# An antibody Fv against a Thalassobacter glyoxalase

Our target was a glyoxalase from Thalassobacter, possibly a single domain of it: MTFIPGTILWTELMTSDPHAAAAYYNRTAGWTVEEVDMGTGPYHVARIGDTMVAGIMGMPEGMEDVEPYWLSYIGVQDVDATAAEAEAAGATIIQPPFEVQGVGRMTILKDPFGAQIAYMTPSG

Our starting binder was this antibody Fv, numbered sequentially along each chain: VH: EVQLVESGGGLVQPGGSLRLSCAASEFDINNHFISWVRQAPGKGLEWVSVIHMFIGINYADSVKGRFTISRDSSKNTLYLQMNSLRAEDTAVYYCARPKGTYFAFYWGQGTLVTVSS VL: DIQMTQPPSPLFASVGDRVTITCRASQSSSDNFAWYQQKPGKAPKLLIYKADELESGVPSRFSGSGSETEFTLTISSLQPDDFATYYCQQGKGSTVTFGQGTKVEIK

Folding the sequences together gives this model.
């Protein structure tokens, strides 16, 4: 897998109104946003030209009352080791390391400062 | 400009397995959707599978459970592992990159898979 | 499960003719329509994307039009190089479907 460890590999917005969000970021950031369905329901992909820059999706199941939020994914070589080190350094595990077929292995944490962040080891 | 080169096609018996490769150049496969599309001899085009590093994978119903799409980012190469092959899988297999999210494809040259006893 | 229907092959035409090929979708669809040209032994070549946008390097005699369930490829003045099979296509990611193809043959 080729990436620079420690860089943000992807970011996505969870929101109650993905269509309104798409229009907002088109106006403010110039994003062209298109809906795709990869078999798991609607997902919105934002691009500048041919470059994909972010995702936009609805609130996860069971989180309908949560405030909209961005989630960034920091690329790491071993997400299991990173999750353990982050917890030892004061992070709270929201989602322990799990596999997403074809994408990679990832974990979702709250850092010691109260911010939600993900780490991932991309597959391949 | 955009180059996709398929390989790994050949003759295989029903029930057999074959792995196709798609070597990409001039772009990073991790930054794009990449698809497999096939064309049986004398027939039209049929979508097979799609992958995006951060968004996920999908398959046509006709191949689910038998075909697996994957990638090796260090080689900038996509794979299609085909198991439990059937005569109806006989086709030229194309690797294709959509123009952004419009799924208007740029195509490789194809590789022929023949499933016959 | 959108089905794409094109006119049956062959479509006979002469050099200089205006040729139209209409593709009909079974359901109202997005703007994600494309047209391809394919010659024997070759991969398909992108002509039109987003229903009416001409791909770079494609001659201006090709154009696309239509919306919702009916889309048309037009060749304004057929040239010898244009005898080929033409496919329409619609989809978003995993819902990509193609028309059955329309072969344009010399009259």
């Amino acid at each position: 897998m080729t990436f620079i460890p420690g860089t943000i590999l992807w970011t996505e917005l969870m929101t109650s109104d993905p269509h309104a969000a798409a229009a907002y970021y088109n106006r403010t950031a110039g994003w062209t946003v298109e809906e795709v369905d990869m078999g798991t329901g609607p997902y919105h992909v934002a691009r500048i030209g041919d470059t994909m820059v972010a995702g936009i999706m609805g609130m996860p199941e069971g989180m309908e009352d949560v405030e909209p939020y961005w989630l960034s994914y920091i690329g790491v070589q071993d997400v299991d080791a990173t999750a353990a080190e982050a917890e030892a350094a004061g992070a709270t595990i929201i989602q322990p390391p799990f596999e997403v077929q074809g994408v990679g292995r990832m974990t979702i944490l709250k850092d010691p400062f109260g911010a939600q962040i993900a780490y991932m080891t991309p597959s391949g | 400009e955009v180059q996709l080169v398929e390989s790994g096609g050949g003759l295989v018996q029903p029930g057999g397995s074959l792995r196709l490769s798609c070597a990409a150049s001039e772009f990073d496969i991790n930054n794009h959707f990449i698809s497999w599309v096939r064309q049986a001899p004398g027939k039209g085009l049929e979508w097979v599978s799609v992958i995006h590093m951060f968004i996920g994978i999908n398959y046509a119903d006709s191949v689910k459970g038998r075909f697996t799409i994957s990638r090796d980012s260090s080689k900038n190469t996509l794979y299609l592992q085909m198991n439990s092959l059937r005569a109806e899988d006989t086709a030229v297999y194309y690797c294709a990159r959509p123009k952004g999210t419009y799924f208007a494809f740029y195509w490789g040259q194809g590789t022929l898979v023949t499933v016959s006893s | 499960d959108i089905q794409m229907t094109q006119p049956p092959s062959p479509l006979f035409a002469s050099v200089g003719d205006r040729v139209t090929i209409t593709c009909r979708a079974s359901q109202s669809s997005s703007d994600n329509f494309a047209w391809y040209q394919q010659k024997p032994g070759k991969a398909p070549k992108l002509l039109i994307y987003k229903a009416d946008e001409l791909e770079s390097g494609v001659p201006s005699r090709f154009s696309g039009s239509g919306s919702e369930t009916e889309f048309t490829l037009t060749i304004s003045s057929l040239q010898p190089d244009d005898f080929a099979t033409y496919y329409c296509q619609q989809g978003k990611g995993s819902t990509v479907t193609f028309g059955q193809g329309t072969k344009v043959e010399i009259k």

The site was largely made of strands. It offered a hydrophobic patch at L9, W10 and M120, and another at V36, M38, V45 and M52, bordered by the charged E34 and R47. The heavy chain covered both patches and also reached the loop around G102, while the light chain met the loop at D37. Every structure and effect you will see was computed, and none was measured.

## CDR-H1 and the edges of the site

We began with heavy-chain H32→N + M53→N. The histidine had grazed the target's D50, and the methionine had rested on M1 and P122. According to the prediction, this mutant bound better than the start, and it became the best design so far. Both asparagines made only light contact, although heavy-chain F54 gained the target's M1 and light-chain S94 gained M38. The contacts offered no clear explanation.

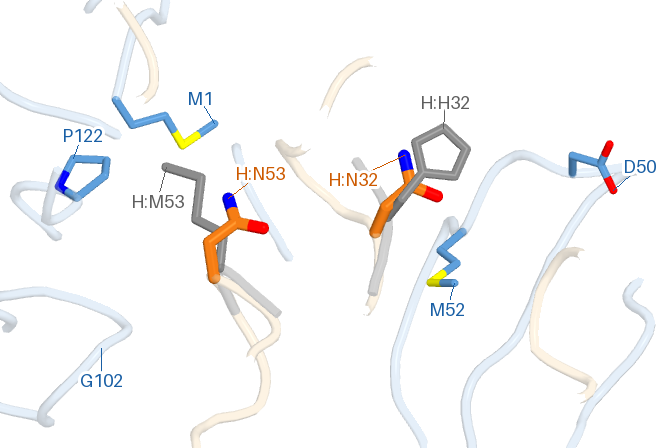
Heavy-chain H32→N + M53→N near the target's M1, D50, M52 and P122, with old side chains gray, new ones orange and target residues blue. Throughout, dashed lines are the polar contacts of just the one model drawn; the text counts only contacts that most of the models share.

Next came heavy-chain N31→D with light-chain N32→K + G93→K. Heavy-chain N31 had hydrogen-bonded to the target's M52 backbone, light-chain N32 had no steady partner, and the glycine had brushed D37. This mutant was predicted to bind far worse. The lysines reached the target's E35 backbone and D37, respectively, but the aspartate lost the M52 bond. Unlike asparagine, an aspartate side chain normally cannot donate a hydrogen bond, which may have mattered in this setting.

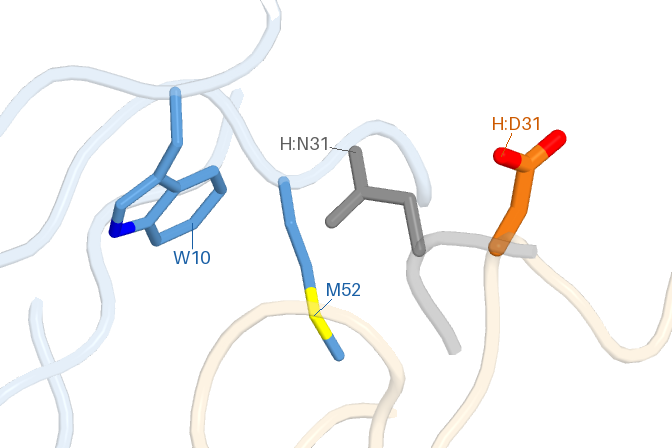
Heavy-chain N31→D beside the target's W10 and M52.

We then had heavy-chain N31→D + light-chain S94→A. The asparagine had bonded to the target's M52, and the serine to the backbone of D37 and G39. Predicted binding deteriorated sharply. The aspartate had no steady contact, and the alanine only skimmed V36 and M38. Losing both anchors together was a plausible cause.

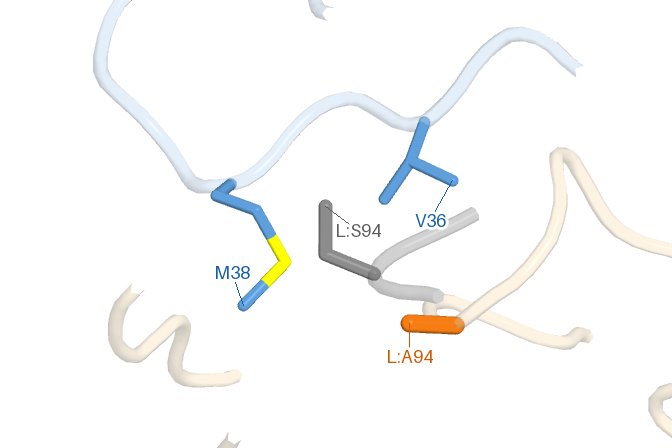
Light-chain S94→A near the target's V36 and M38, with the old binder laid onto the new pose.

In heavy-chain N32→S + N58→L + T101→V, the first asparagine had grazed the target's D50 and M52, the second had bonded to the M38 backbone, and the threonine had lain against E34. According to the prediction, the mutant bound worse than the best design so far. Valine added contact with V45, R47 and M52, but leucine could not keep the M38 bond, and light-chain S94 lost its backbone pairing with D37. The weakened grip on that loop may have outweighed the extra packing.

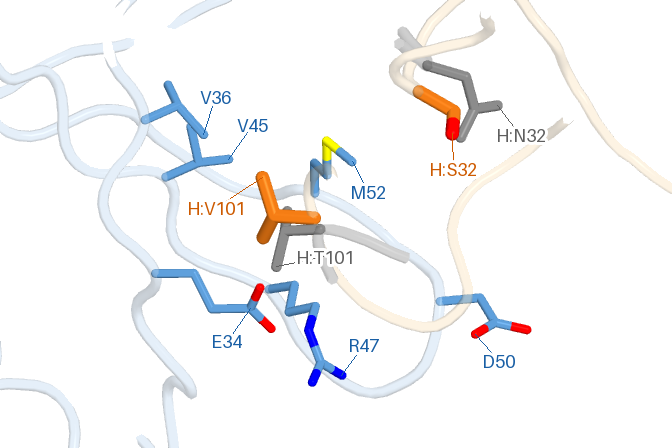
Heavy-chain T101→V + N32→S near the target's E34, V45, R47 and M52.

## CDR-H2 and its neighbours

Now consider heavy-chain N53→F + I57→T with light-chain G93→K + S94→A. The asparagine had brushed the target's M1, G102 and V103, and the isoleucine had leaned on Q101 and G102. The glycine and serine had met the D37 loop. This mutant was predicted to bind better, and all four substitutions were carried forward.

Phenylalanine settled on the target's M1, L9 and W10, while heavy-chain F54 shifted onto E12, Y73 and M106. Threonine hydrogen-bonded to Q101, lysine lay against D37, and alanine kept the backbone pairing with D37. Fuller aromatic coverage probably helped, though no substitution could be credited alone. Notice that both light-chain changes had already appeared in poorer mutants.

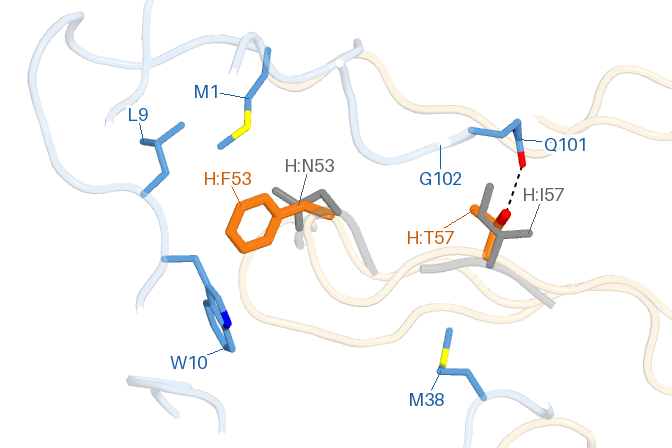
Heavy-chain N53→F + I57→T near the target's M1, L9, W10 and Q101.

The next mutant was heavy-chain F53→W + G56→N + Y102→R. The phenylalanine had covered the target's M1, L9 and W10, the glycine had skimmed M38 and V103, and the tyrosine had bonded to E34. Modelled binding deteriorated greatly. Tryptophan added M120 and asparagine met M38, but arginine found no steady partner. Losing the tyrosine's hold, or the glycine's backbone freedom, could have been responsible.

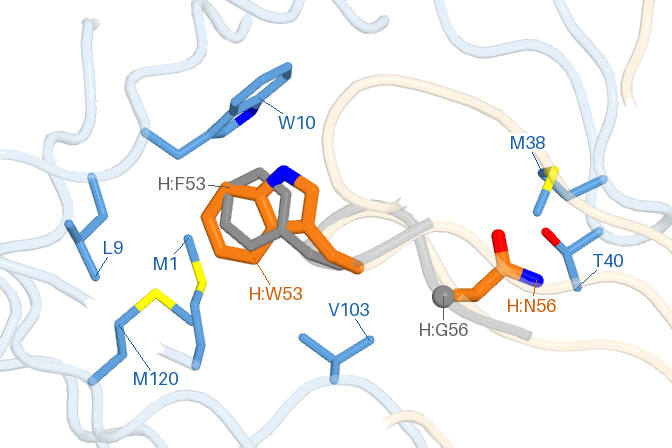
Heavy-chain F53→W + G56→N near the target's L9, W10, M38 and M120.

Heavy-chain F53→V + Y59→H + T101→W came with light-chain T95→M. The phenylalanine had sat on the target's W10 patch, and the tyrosine had grazed Q101. The heavy-chain threonine had bonded to E34, and the light-chain one had brushed the D37 loop. According to the prediction, this mutant bound worse than the best design so far. Tryptophan spread onto R47 and M52 without the E34 bond, and methionine met G39. Valine no longer reached L9 or W10, and heavy-chain F54 lost E12, suggesting a poorer fit on that patch.

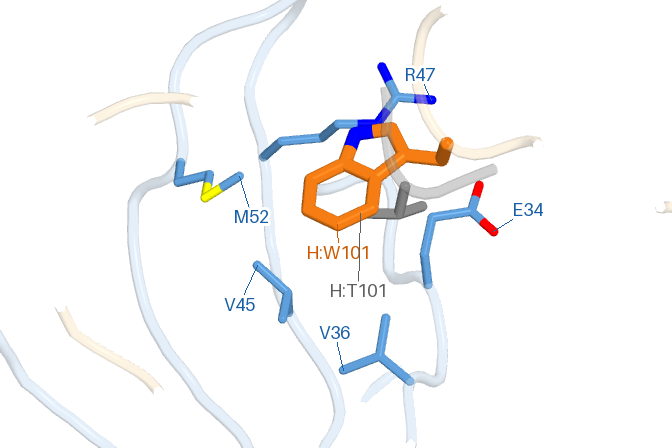
Heavy-chain T101→W against the target's E34, V36, V45, R47 and M52.

Then came heavy-chain N30→L + N31→L + H52→F + A104→L. The first asparagine had touched the target's M1, and the second had bonded to the D50 and M52 backbone. The histidine had lain on W10, and the alanine had no steady partner. The mutant was predicted to bind far worse. Phenylalanine covered W10 and M52, but the N31 bonds vanished, as did the bond from heavy-chain N58 to M38. Hydrophobic contact seemed a poor replacement for these polar anchors.

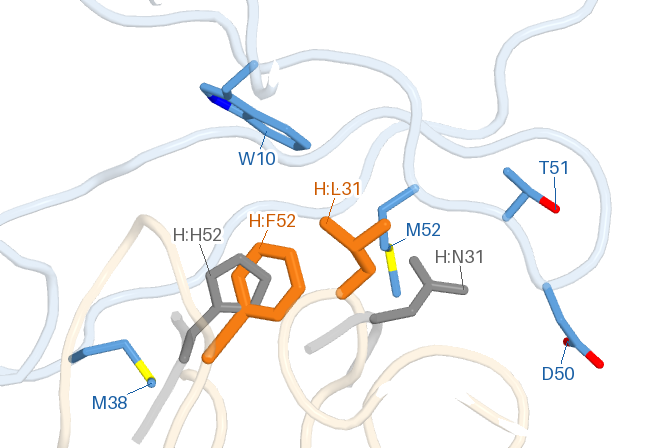
Heavy-chain H52→F + N31→L near the target's W10, D50 and M52.

Heavy-chain T57→A + T101→I replaced threonines that had bonded to the target's Q101 and E34, respectively. Computed binding deteriorated. Alanine merely brushed M38, and isoleucine touched E34 and V36 but not V45. Neither had a hydroxyl, so the missing hydrogen bonds were a likely cause.

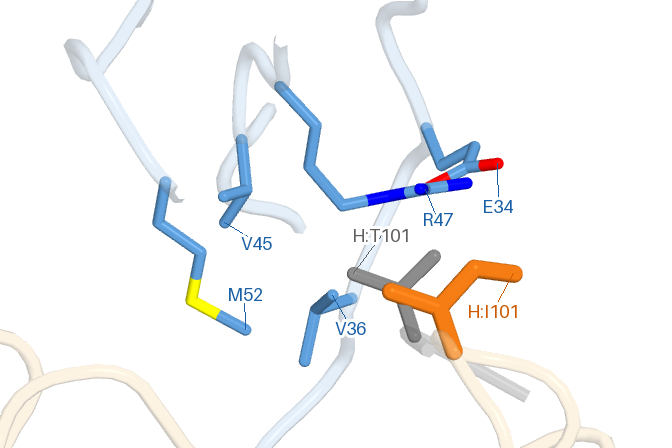
Heavy-chain T101→I near the target's E34, V36 and V45.

In heavy-chain N31→S + F33→M + I55→P + Y59→F, the asparagine had bonded to the target's D50 and M52, and the phenylalanine had covered V36, M38, V45 and M52. The isoleucine had met M38 and Y43, and the tyrosine had grazed Q101. According to the prediction, the mutant bound far worse. It could not be placed reliably on the target, so we could only suspect the loss of a central ring or a loop distorted by proline.

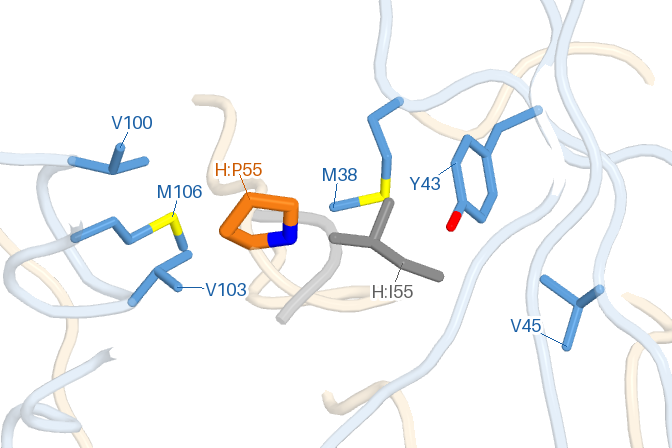
Heavy-chain I55→P near the target's M38 and Y43, with the mutant laid onto the earlier design's pose.

Heavy-chain I51→F + F54→W + Y59→F was joined by light-chain T95→R. The phenylalanine had nestled among the target's W10, E12, Y73, M106 and M120, while the others had lightly touched G102, Q101 and the D37 loop. This mutant was predicted to bind worse. Tryptophan gained L9 but lost E12 and M106, and heavy-chain H52 and F53 both lost W10. The larger ring may have crowded its neighbours.

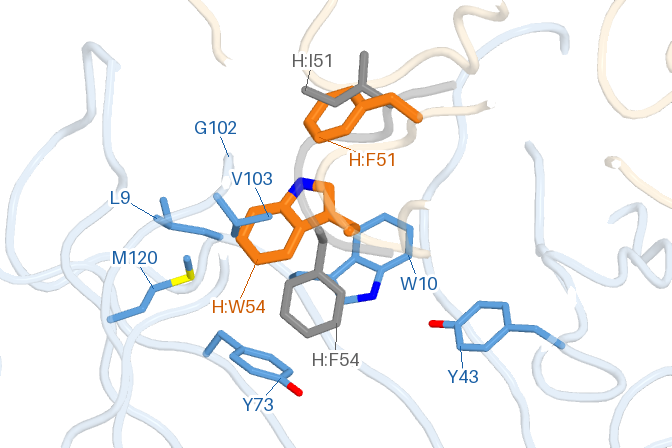
Heavy-chain F54→W + I51→F near the target's W10, Y73, G102 and M120.

## CDR-H3 and the surrounding loops

We moved on to heavy-chain N31→D + T101→E with light-chain N32→K. The heavy-chain asparagine had bonded to the target's D50 and M52, and the threonine had bonded to E34 while resting on V36 and V45. The light-chain asparagine had no steady partner. Predicted binding improved, making this the best design so far.

Glutamate kept the packing and formed a salt bridge with the target's R47. Aspartate bonded to R47 through its own backbone and also to the M52 backbone, while lysine reached the E35 backbone. Both of those substitutions had fared badly in earlier combinations, so the salt bridge may have made the difference, though it was never tested alone.

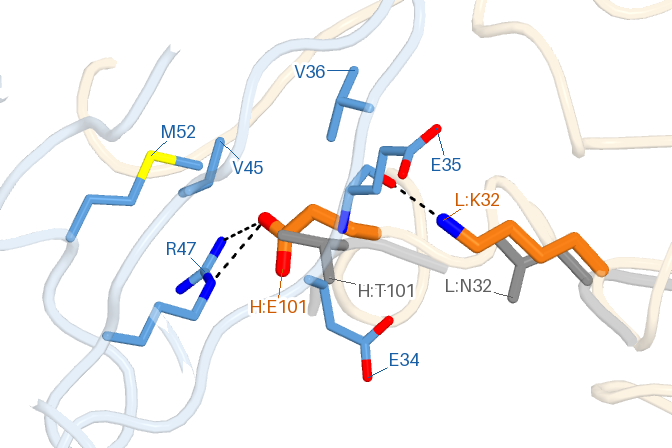
Heavy-chain T101→E + light-chain N32→K near the target's E34, E35 and R47.

Next was heavy-chain N30→G + Y59→M + E101→Y with light-chain A94→D. The asparagine had no steady contact, the tyrosine had bonded to the target's Q101, the glutamate had paired with R47, and the alanine had held D37. According to the prediction, the mutant bound far worse than the best design so far. No dependable placement emerged. Removing the salt bridge and putting an acid beside D37 were both plausible liabilities.

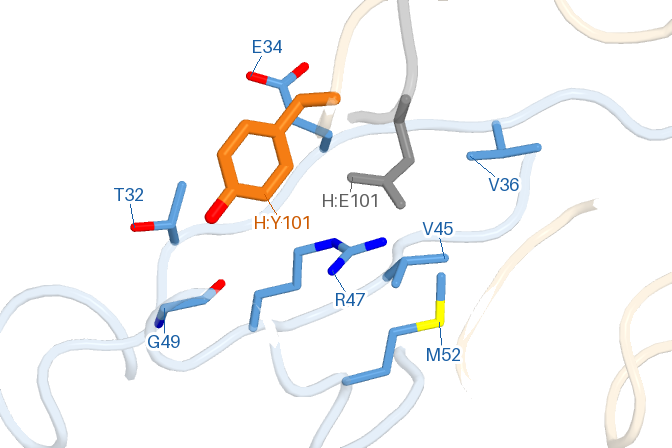
Heavy-chain E101→Y near the target's E34 and R47, with the mutant laid onto the earlier design's pose.

In heavy-chain N32→S + F53→L + F54→M + E101→D, the asparagine had grazed the target's R47 and M52. The first phenylalanine now only brushed the W10 patch, the second sat firmly in it, and the glutamate had paired with R47. The mutant was predicted to bind far worse. Methionine kept only W10 and M120. Aspartate retained the salt bridge but lost V36 and V45 and lay close to the like-charged E34. Thinner packing and repulsion probably both contributed.

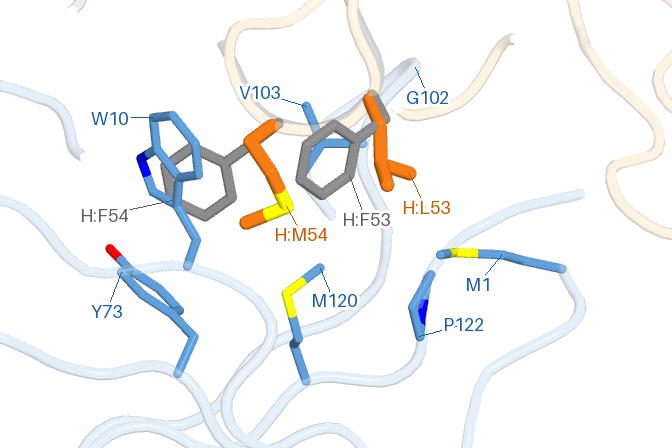
Heavy-chain F54→M + F53→L near the target's W10, Y73 and M120.

Heavy-chain H52→I + P98→A came with light-chain V96→Y. Only the histidine had steadily touched the target, at W10 and M52. Modelled binding deteriorated sharply. Isoleucine turned to V36 and M38, heavy-chain F33 lost M38, and heavy-chain F54 lost E12 and Y73. The branched side chain may have disturbed the aromatic cluster, although the other substitutions could have reshaped the loops without touching the target.

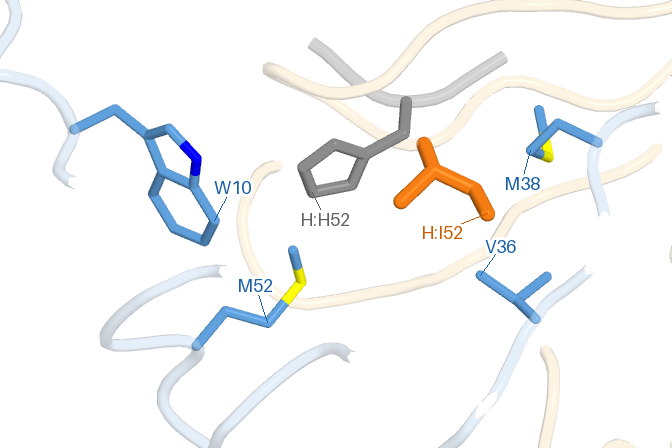
Heavy-chain H52→I among the target's W10, V36, M38 and M52.

## The whole interface

The best design overall carried heavy-chain N31→D + H32→N + M53→F + I57→T + T101→E and light-chain N32→K + G93→K + S94→A. It had a confidently modelled interface and was predicted to bind far better than the start.

Its sequence was: VH: EVQLVESGGGLVQPGGSLRLSCAASEFDINDNFISWVRQAPGKGLEWVSVIHFFIGTNYADSVKGRFTISRDSSKNTLYLQMNSLRAEDTAVYYCARPKGEYFAFYWGQGTLVTVSS VL: DIQMTQPPSPLFASVGDRVTITCRASQSSSDKFAWYQQKPGKAPKLLIYKADELESGVPSRFSGSGSETEFTLTISSLQPDDFATYYCQQGKKATVTFGQGTKVEIK

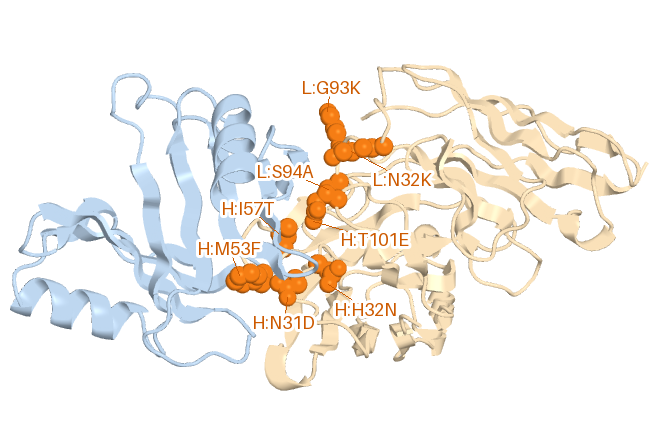
The final complex, with the target pale blue, the binder pale orange and side chains that differ from the start as orange spheres.

So what did this target want? The predictions favored rings on its hydrophobic patches: heavy-chain F54 among W10, Y73, M106 and M120, with heavy-chain F53 and H52 alongside, and heavy-chain F33 over V36, M38, V45 and M52. At heavy-chain 101 they favored glutamate, long enough to lie across the target's V36 and V45 while pairing with R47.

Around the rim, they favored hydrogen-bonding partners. Heavy-chain D31 held the target's R47 and M52, heavy-chain N58 held M38, heavy-chain T57 and Y59 held Q101, and heavy-chain Y102 held E34. Heavy-chain R71 bonded to the G102 loop, light-chain K32 to E35, and the backbone of light-chain A94 to D37.

The predictions argued against trading those polar anchors for hydrophobic bulk, resizing heavy-chain F54 or shortening heavy-chain E101. Because substitutions always came in groups, each preference remained an inference that depended on the neighbouring residues.